Interviewer: The target is a PAAR motif-containing protein from Paenibacillus: MTGVAYKGSTLQESNKSGHVSYVERYQSGTECSSWDQFGNCTGYSPVYSTTTHTTGAKITGTVNSTSTVYVNGQPIASVSSPTQEQWVADPSPSPKLGGSIISISPGTSGSGSGQVSTGSSTVFVGGKAVSSITKNVTTHLSTTTPITSGSSNVFVN

The starting minibinder is: QSREEKFAEILEIVAKEAEKRGSGQIVANTKNGIYALFQYDDNSMELYEYDLEKGSRLVREYPKGSDLADVDFENQ

Backbone model:
Amino acid sequence: MTGVAYKGSTLQESNKSGHVSYVERYQSGTECSSWDQFGNCTGYSPVYSTTTHTTGAKITGTVNSTSTVYVNGQPIASVSSPTQEQWVADPSPSPKLGGSIISISPGTSGSGSGQVSTGSSTVFVGGKAVSSITKNVTTHLSTTTPITSGSSNVFVN
Amino acid sequence: QSREEKFAEILEIVAKEAEKRGSGQIVANTKNGIYALFQYDDNSMELYEYDLEKGSRLVREYPKGSDLADVDFENQ
């Protein structure tokens, strides 16, 4: 048996690999920009190229359940209860080739709502399994992560 | 024996009882006592008060088709 999950129950941090794509513009070489009468180069200009990198999203959040059943003053979580989640790029986008970052998609942070995906095999509210510490959430980025906090005095199997 | 140790023992007793009943279980440690709810497949429920010295006492029965929202652990 584990403590009943409810609004404000924490999620274990998870990572979505490759969620963020960013473009670096860097000097890849030089080219001749002026010539003498014999075809010899007399001046040079930089040549720039772009390349695309990826990084992950580090996701955190809490259960944001709504229910008519309360434990410790909070509405309990059940399967399908929503979450309130946020993510940051991790590691942060950074130049790899001495250039500059010229675009980032979808950005360096975001938010969304996932849902509680597992609960008790035997205890239900409104036909939905009551959820608890160690039960899973499917995040808005499709990672699976356990609930890490809940009631210290009300337990469910 | 501390209050937490007594509660841990009651949790184990209730877990064994729920297995015998073939039921789900919720256990609440309140200021008014320790309560165990057994929930059955037809949504009938039985609420017991547990005490290591006095044993268990049936507090209330909930008929077939009841919901967990009908249970008030604080007012038993």

Where do they meet?

Designer: The binder's first strand runs alongside the target's C-terminal stretch, with binder V27 and N29 making backbone hydrogen bonds to target F155 and N153. Binder I26 rests against target V123 and V156, while F7 and L11 on the binder's helix cover target F155 and M1. All structures and binding outcomes here are computed predictions, not measurements.

Interviewer: Quick check on the binder swaps G24Q+Q25W+I26L: gain, loss, or wash?

Designer: A predicted loss. Originally, binder G24 grazes target T122 and V123, and binder Q25 lies against target M1 and N157. The variant has no reliable placement, so I can't single out a swap.

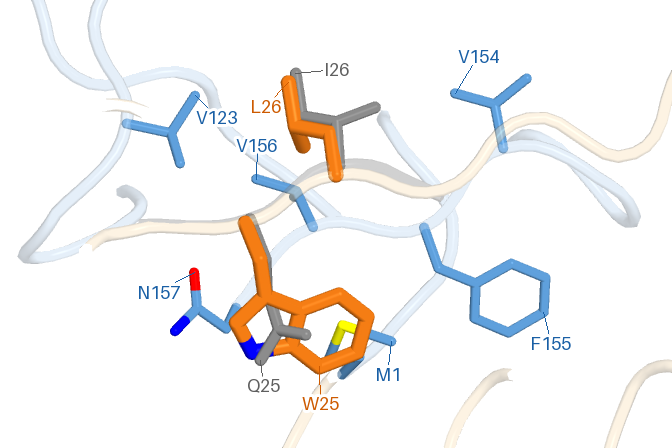
Q25W and I26L overlaid on the earlier pose near target M1, V123, V156 and N157, with old side chains gray, new ones orange and target residues blue. Only one of the repeated predictions is pictured each time, with dashes for its possible hydrogen bonds; the text follows the consensus of the predictions, so the two can differ.

Interviewer: Does G24H enhance binding?

Designer: No, it reduces predicted binding, and the binder's position becomes uncertain. A ring may crowd the spot where glycine skims target T122 and V123.

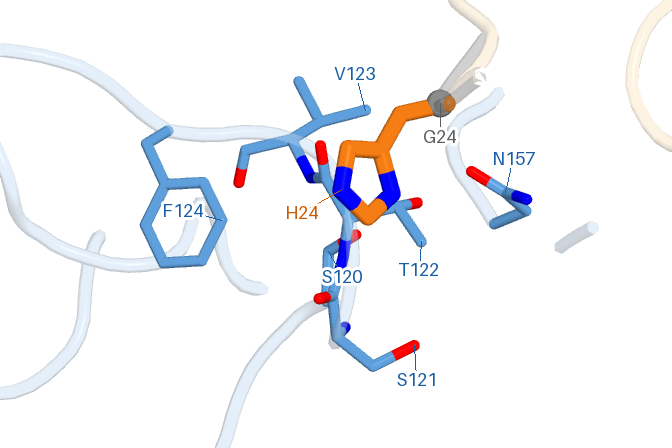
G24H overlaid on the earlier pose near target T122, V123 and N157.

Interviewer: Would the smaller G24S leave binding unaffected?

Designer: No, binding is expected to drop, again without a dependable pose. Even serine may be too large, or the strand may need glycine's flexibility.

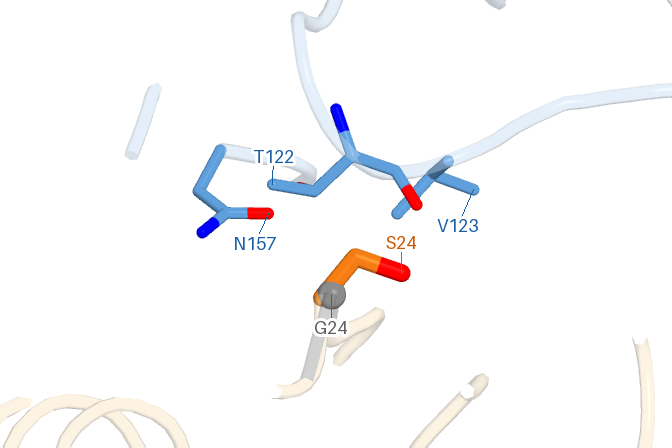
G24S overlaid on the earlier pose beside target T122, V123 and N157.

Interviewer: N29K: gain, loss, or wash?

Designer: A computed loss. Binder N29 hydrogen-bonds to target N153, but the lysine design can't be placed reliably, so contacts don't reveal the cause.

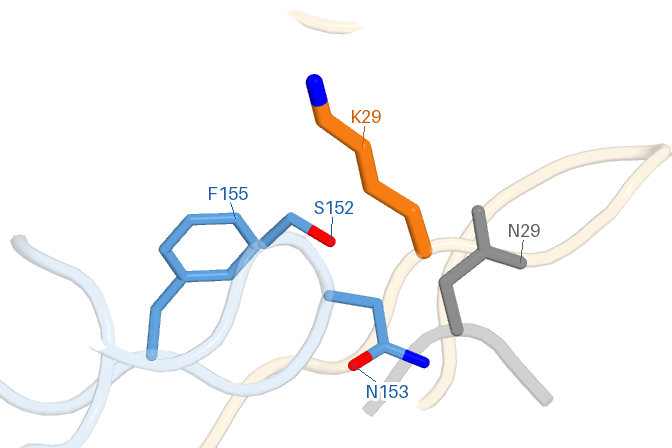
N29K with target S152, N153 and F155.

Interviewer: Does V27A improve binding?

Designer: No, modelled binding weakens, and no clear arrangement emerges. Alanine could still form the backbone bond to target F155, so I suspect it lacks valine's hydrophobic reach toward target M1.

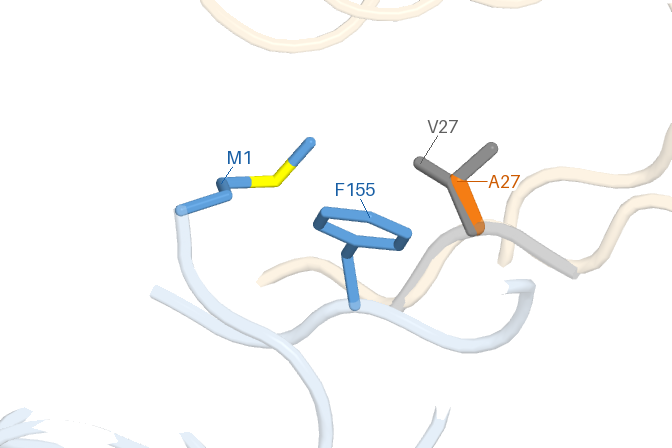
V27A overlaid on the earlier pose near target M1 and F155.

Interviewer: Is it true that G24V+N29E+L68V leaves binding unchanged?

Designer: No, predicted binding falls. Besides altering the first strand, this shortens binder L68, a loop residue resting on target V125. Without a trustworthy pose, the cause stays open. The starting design remains the current lead.

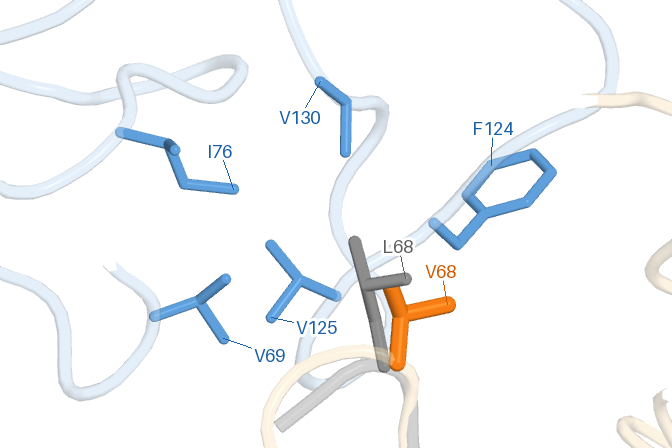
L68V overlaid on the earlier pose near target V69, F124 and V125.

Interviewer: Q25A+N29D+Q39I: gain, loss, or wash?

Designer: A large predicted gain, and this becomes the current lead. Binder A25 trades glutamine's packing against target M1 and N157 for backbone hydrogen bonding to N157. Binder D29 keeps the bonds to target N153 and nestles against it. On the binder's second strand, I39 gives up a hydrogen bond to the backbone of target F124 for hydrophobic contact with target V123. Binder A15 also now meets target M1. Longer strand pairing and added nonpolar contact plausibly help, but no swap earns the credit alone.

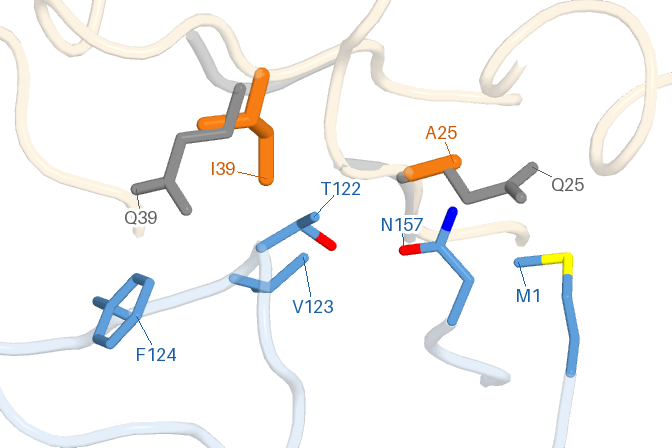
Q25A and Q39I with target M1, V123, F124 and N157.

Interviewer: Does G24F strengthen binding in this new lead?

Designer: No, computed binding drops sharply, with no credible pose. Binder G24 now brushes target N157 as well as T122 and V123, probably leaving little room for a ring.

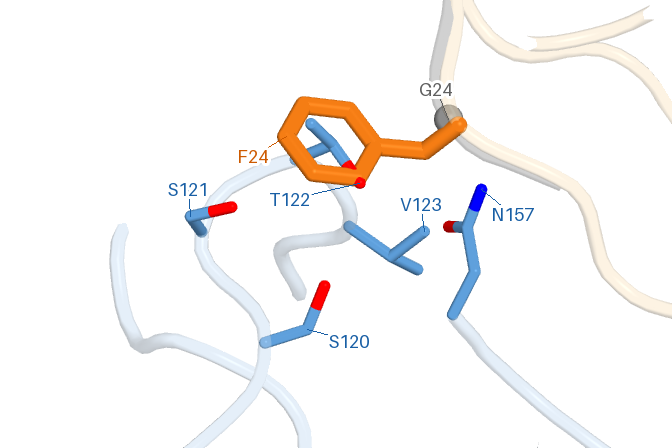
G24F overlaid on the earlier pose near target T122, V123 and N157.

Interviewer: Would A28Y leave binding unaffected?

Designer: No, binding is predicted to rise. Alanine hardly reaches target N153 and V154, whereas tyrosine lies against V154. Binder A69 also gains contact with target T68, and binder F73 with target V71 and V154. The ring seems to fill a hydrophobic gap and help seat that binder loop. This becomes the current lead.

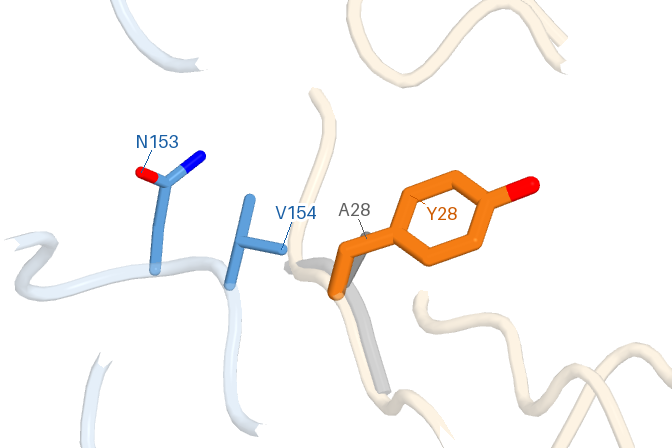
A28Y with target N153 and V154.

Interviewer: G24T+A25V+D29H: gain, loss, or wash?

Designer: A large modelled loss. These swaps replace the binder's glycine and the residues bonded to target N157 and N153, at both ends of the paired strand. The new placement is too uncertain to say which matters.

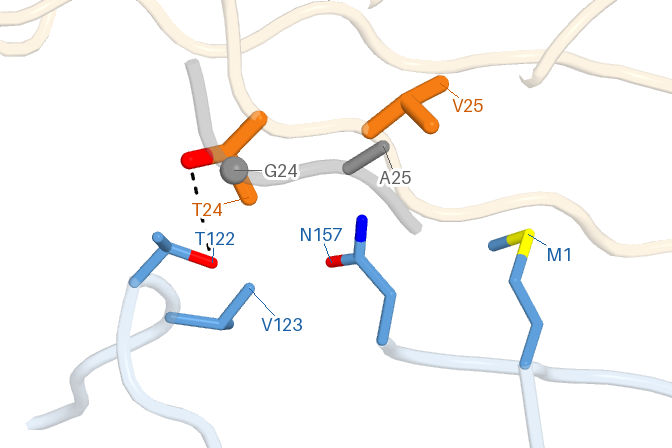
A25V and G24T with target M1, T122, V123 and N157.

Interviewer: Does A25G+D29K+E74D enhance binding?

Designer: No, predicted binding is about the same, so the current lead stays. Binder G25 and K29 keep their backbone pairing with target N157 and N153, though each sheds another hydrogen bond, and binder F7 loses contact with target N153. Binder residue 74 remains peripheral, near target N72 and G73. Lysine at 29 hurts the starting design yet is tolerated here, so its effect appears to depend on context.

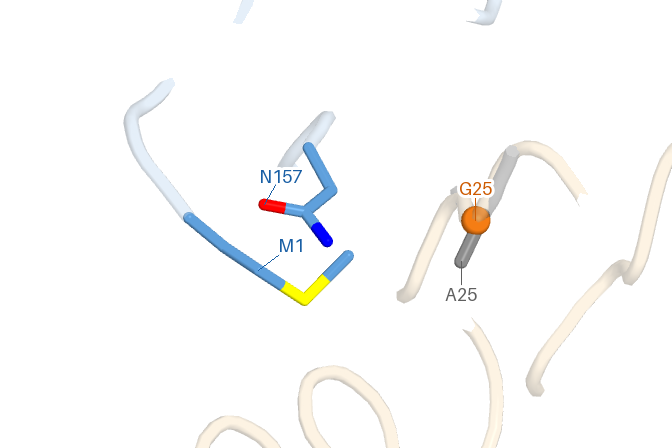
A25G with target M1 and N157.

Interviewer: Is binding unaffected by S23T+A25Q+Y28S?

Designer: No, it is expected to fall steeply, and the binder sits differently. Binder Q25 pairs with target N72 instead of N157. Binder S28 merely skims target T68 and V69, without tyrosine's hold on V154, and binder residue 23 shifts its faint contact from target T122 and N157 to N153. Losing the original strand pairing probably matters, whichever swap triggers it.

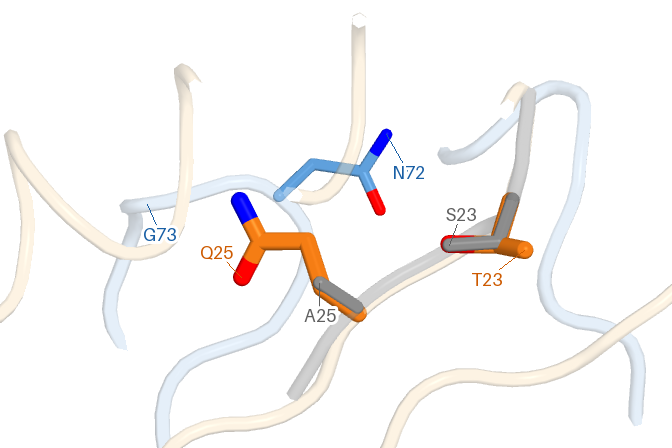
A25Q and S23T near target N72 and G73, with the old binder overlaid on the new pose.

Interviewer: A15R+G24A+A69E: gain, loss, or wash?

Designer: A large predicted loss, despite some new contacts. Binder A24 presses against target T122, and binder E69 adds a hydrogen bond to target T68. But binder R15 loses alanine's contact with target M1, and binder A25 loses its backbone pairing with target N157. The methyl at 24 might lift the strand, though this design doesn't isolate it.

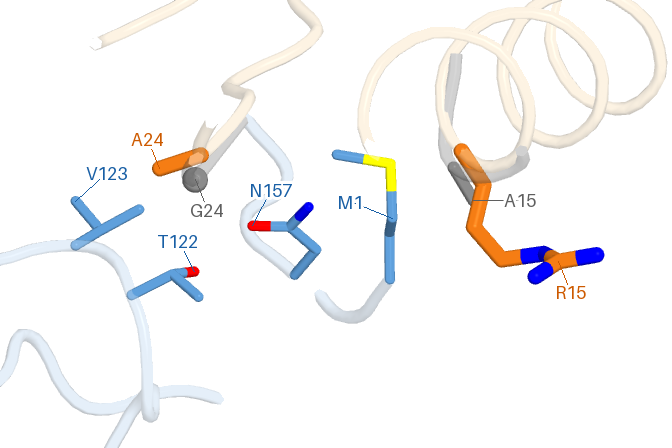
G24A and A15R with target M1, T122, V123 and N157.

Interviewer: Does G24D+V27I+N32D improve binding?

Designer: No, modelled binding is far weaker, with no reliable placement. Charge replaces the binder's glycine, and a larger side chain replaces the valine against target M1. Binder N32 has no consistent target contact to lose. Position 24 is my suspect, given the single swaps there.

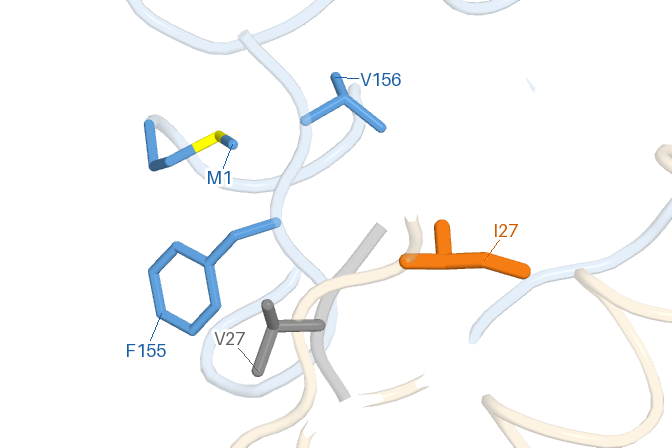
V27I with target M1, F155 and V156.

Interviewer: Would L11M leave binding unaffected?

Designer: Yes, essentially unaffected in the prediction. Methionine covers target M1 and F155 as leucine does, suggesting either nonpolar chain serves. The current lead keeps leucine.

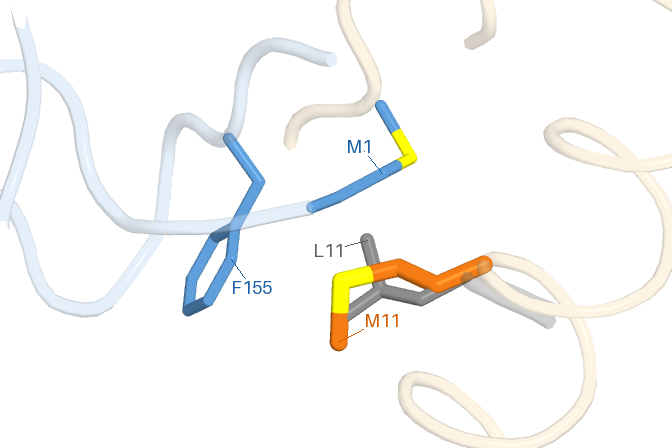
L11M with target M1 and F155.

Interviewer: Y28G: gain, loss, or wash?

Designer: A large computed loss. Glycine scarcely reaches target N153 and V154, binder A69 loses target T68, and binder F73 loses target V71. That supports the idea that tyrosine both covers target V154 and steadies the binder's loop.

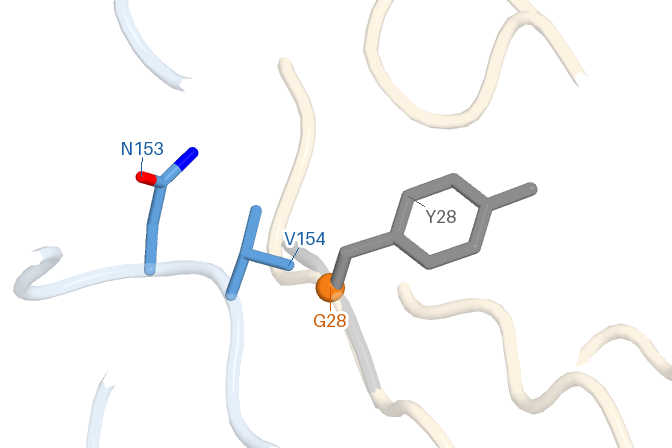
Y28G with target N153 and V154.

Interviewer: Which design comes out best overall?

Designer: The one carrying Q25A+A28Y+N29D+Q39I, predicted to bind far better than the start, with a confidently modelled interface: QSREEKFAEILEIVAKEAEKRGSGAIVYDTKNGIYALFIYDDNSMELYEYDLEKGSRLVREYPKGSDLADVDFENQ

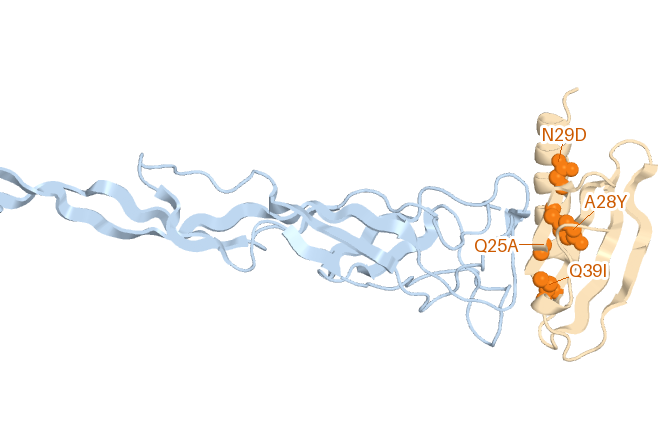
The final complex, with the target pale blue, the binder pale orange and side chains that differ from the start as orange spheres.

Interviewer: So what does this target want from a binder?

Designer: The predictions favor a strand whose positions 25, 27 and 29 pair through the backbone with target N157, F155 and N153. On the binder, they favor glycine at 24, valine at 27 against target M1, and tyrosine at 28 over target V154. A small residue appears to suit 25, and aspartate works at 29, though both readings come from combined swaps.

Mostly nonpolar side chains surround that strand. Binder F7, L11 and A15 cover target F155 and M1, with methionine also tolerated at 11. Binder I26 and I39 meet target V123, binder L68 and A69 meet target V125 and T68, and binder F73 lies against target V69, V71 and V154.

The predictions argue against adding a side chain at binder position 24, trimming 27 or 28, and giving up backbone pairing for new side-chain contacts.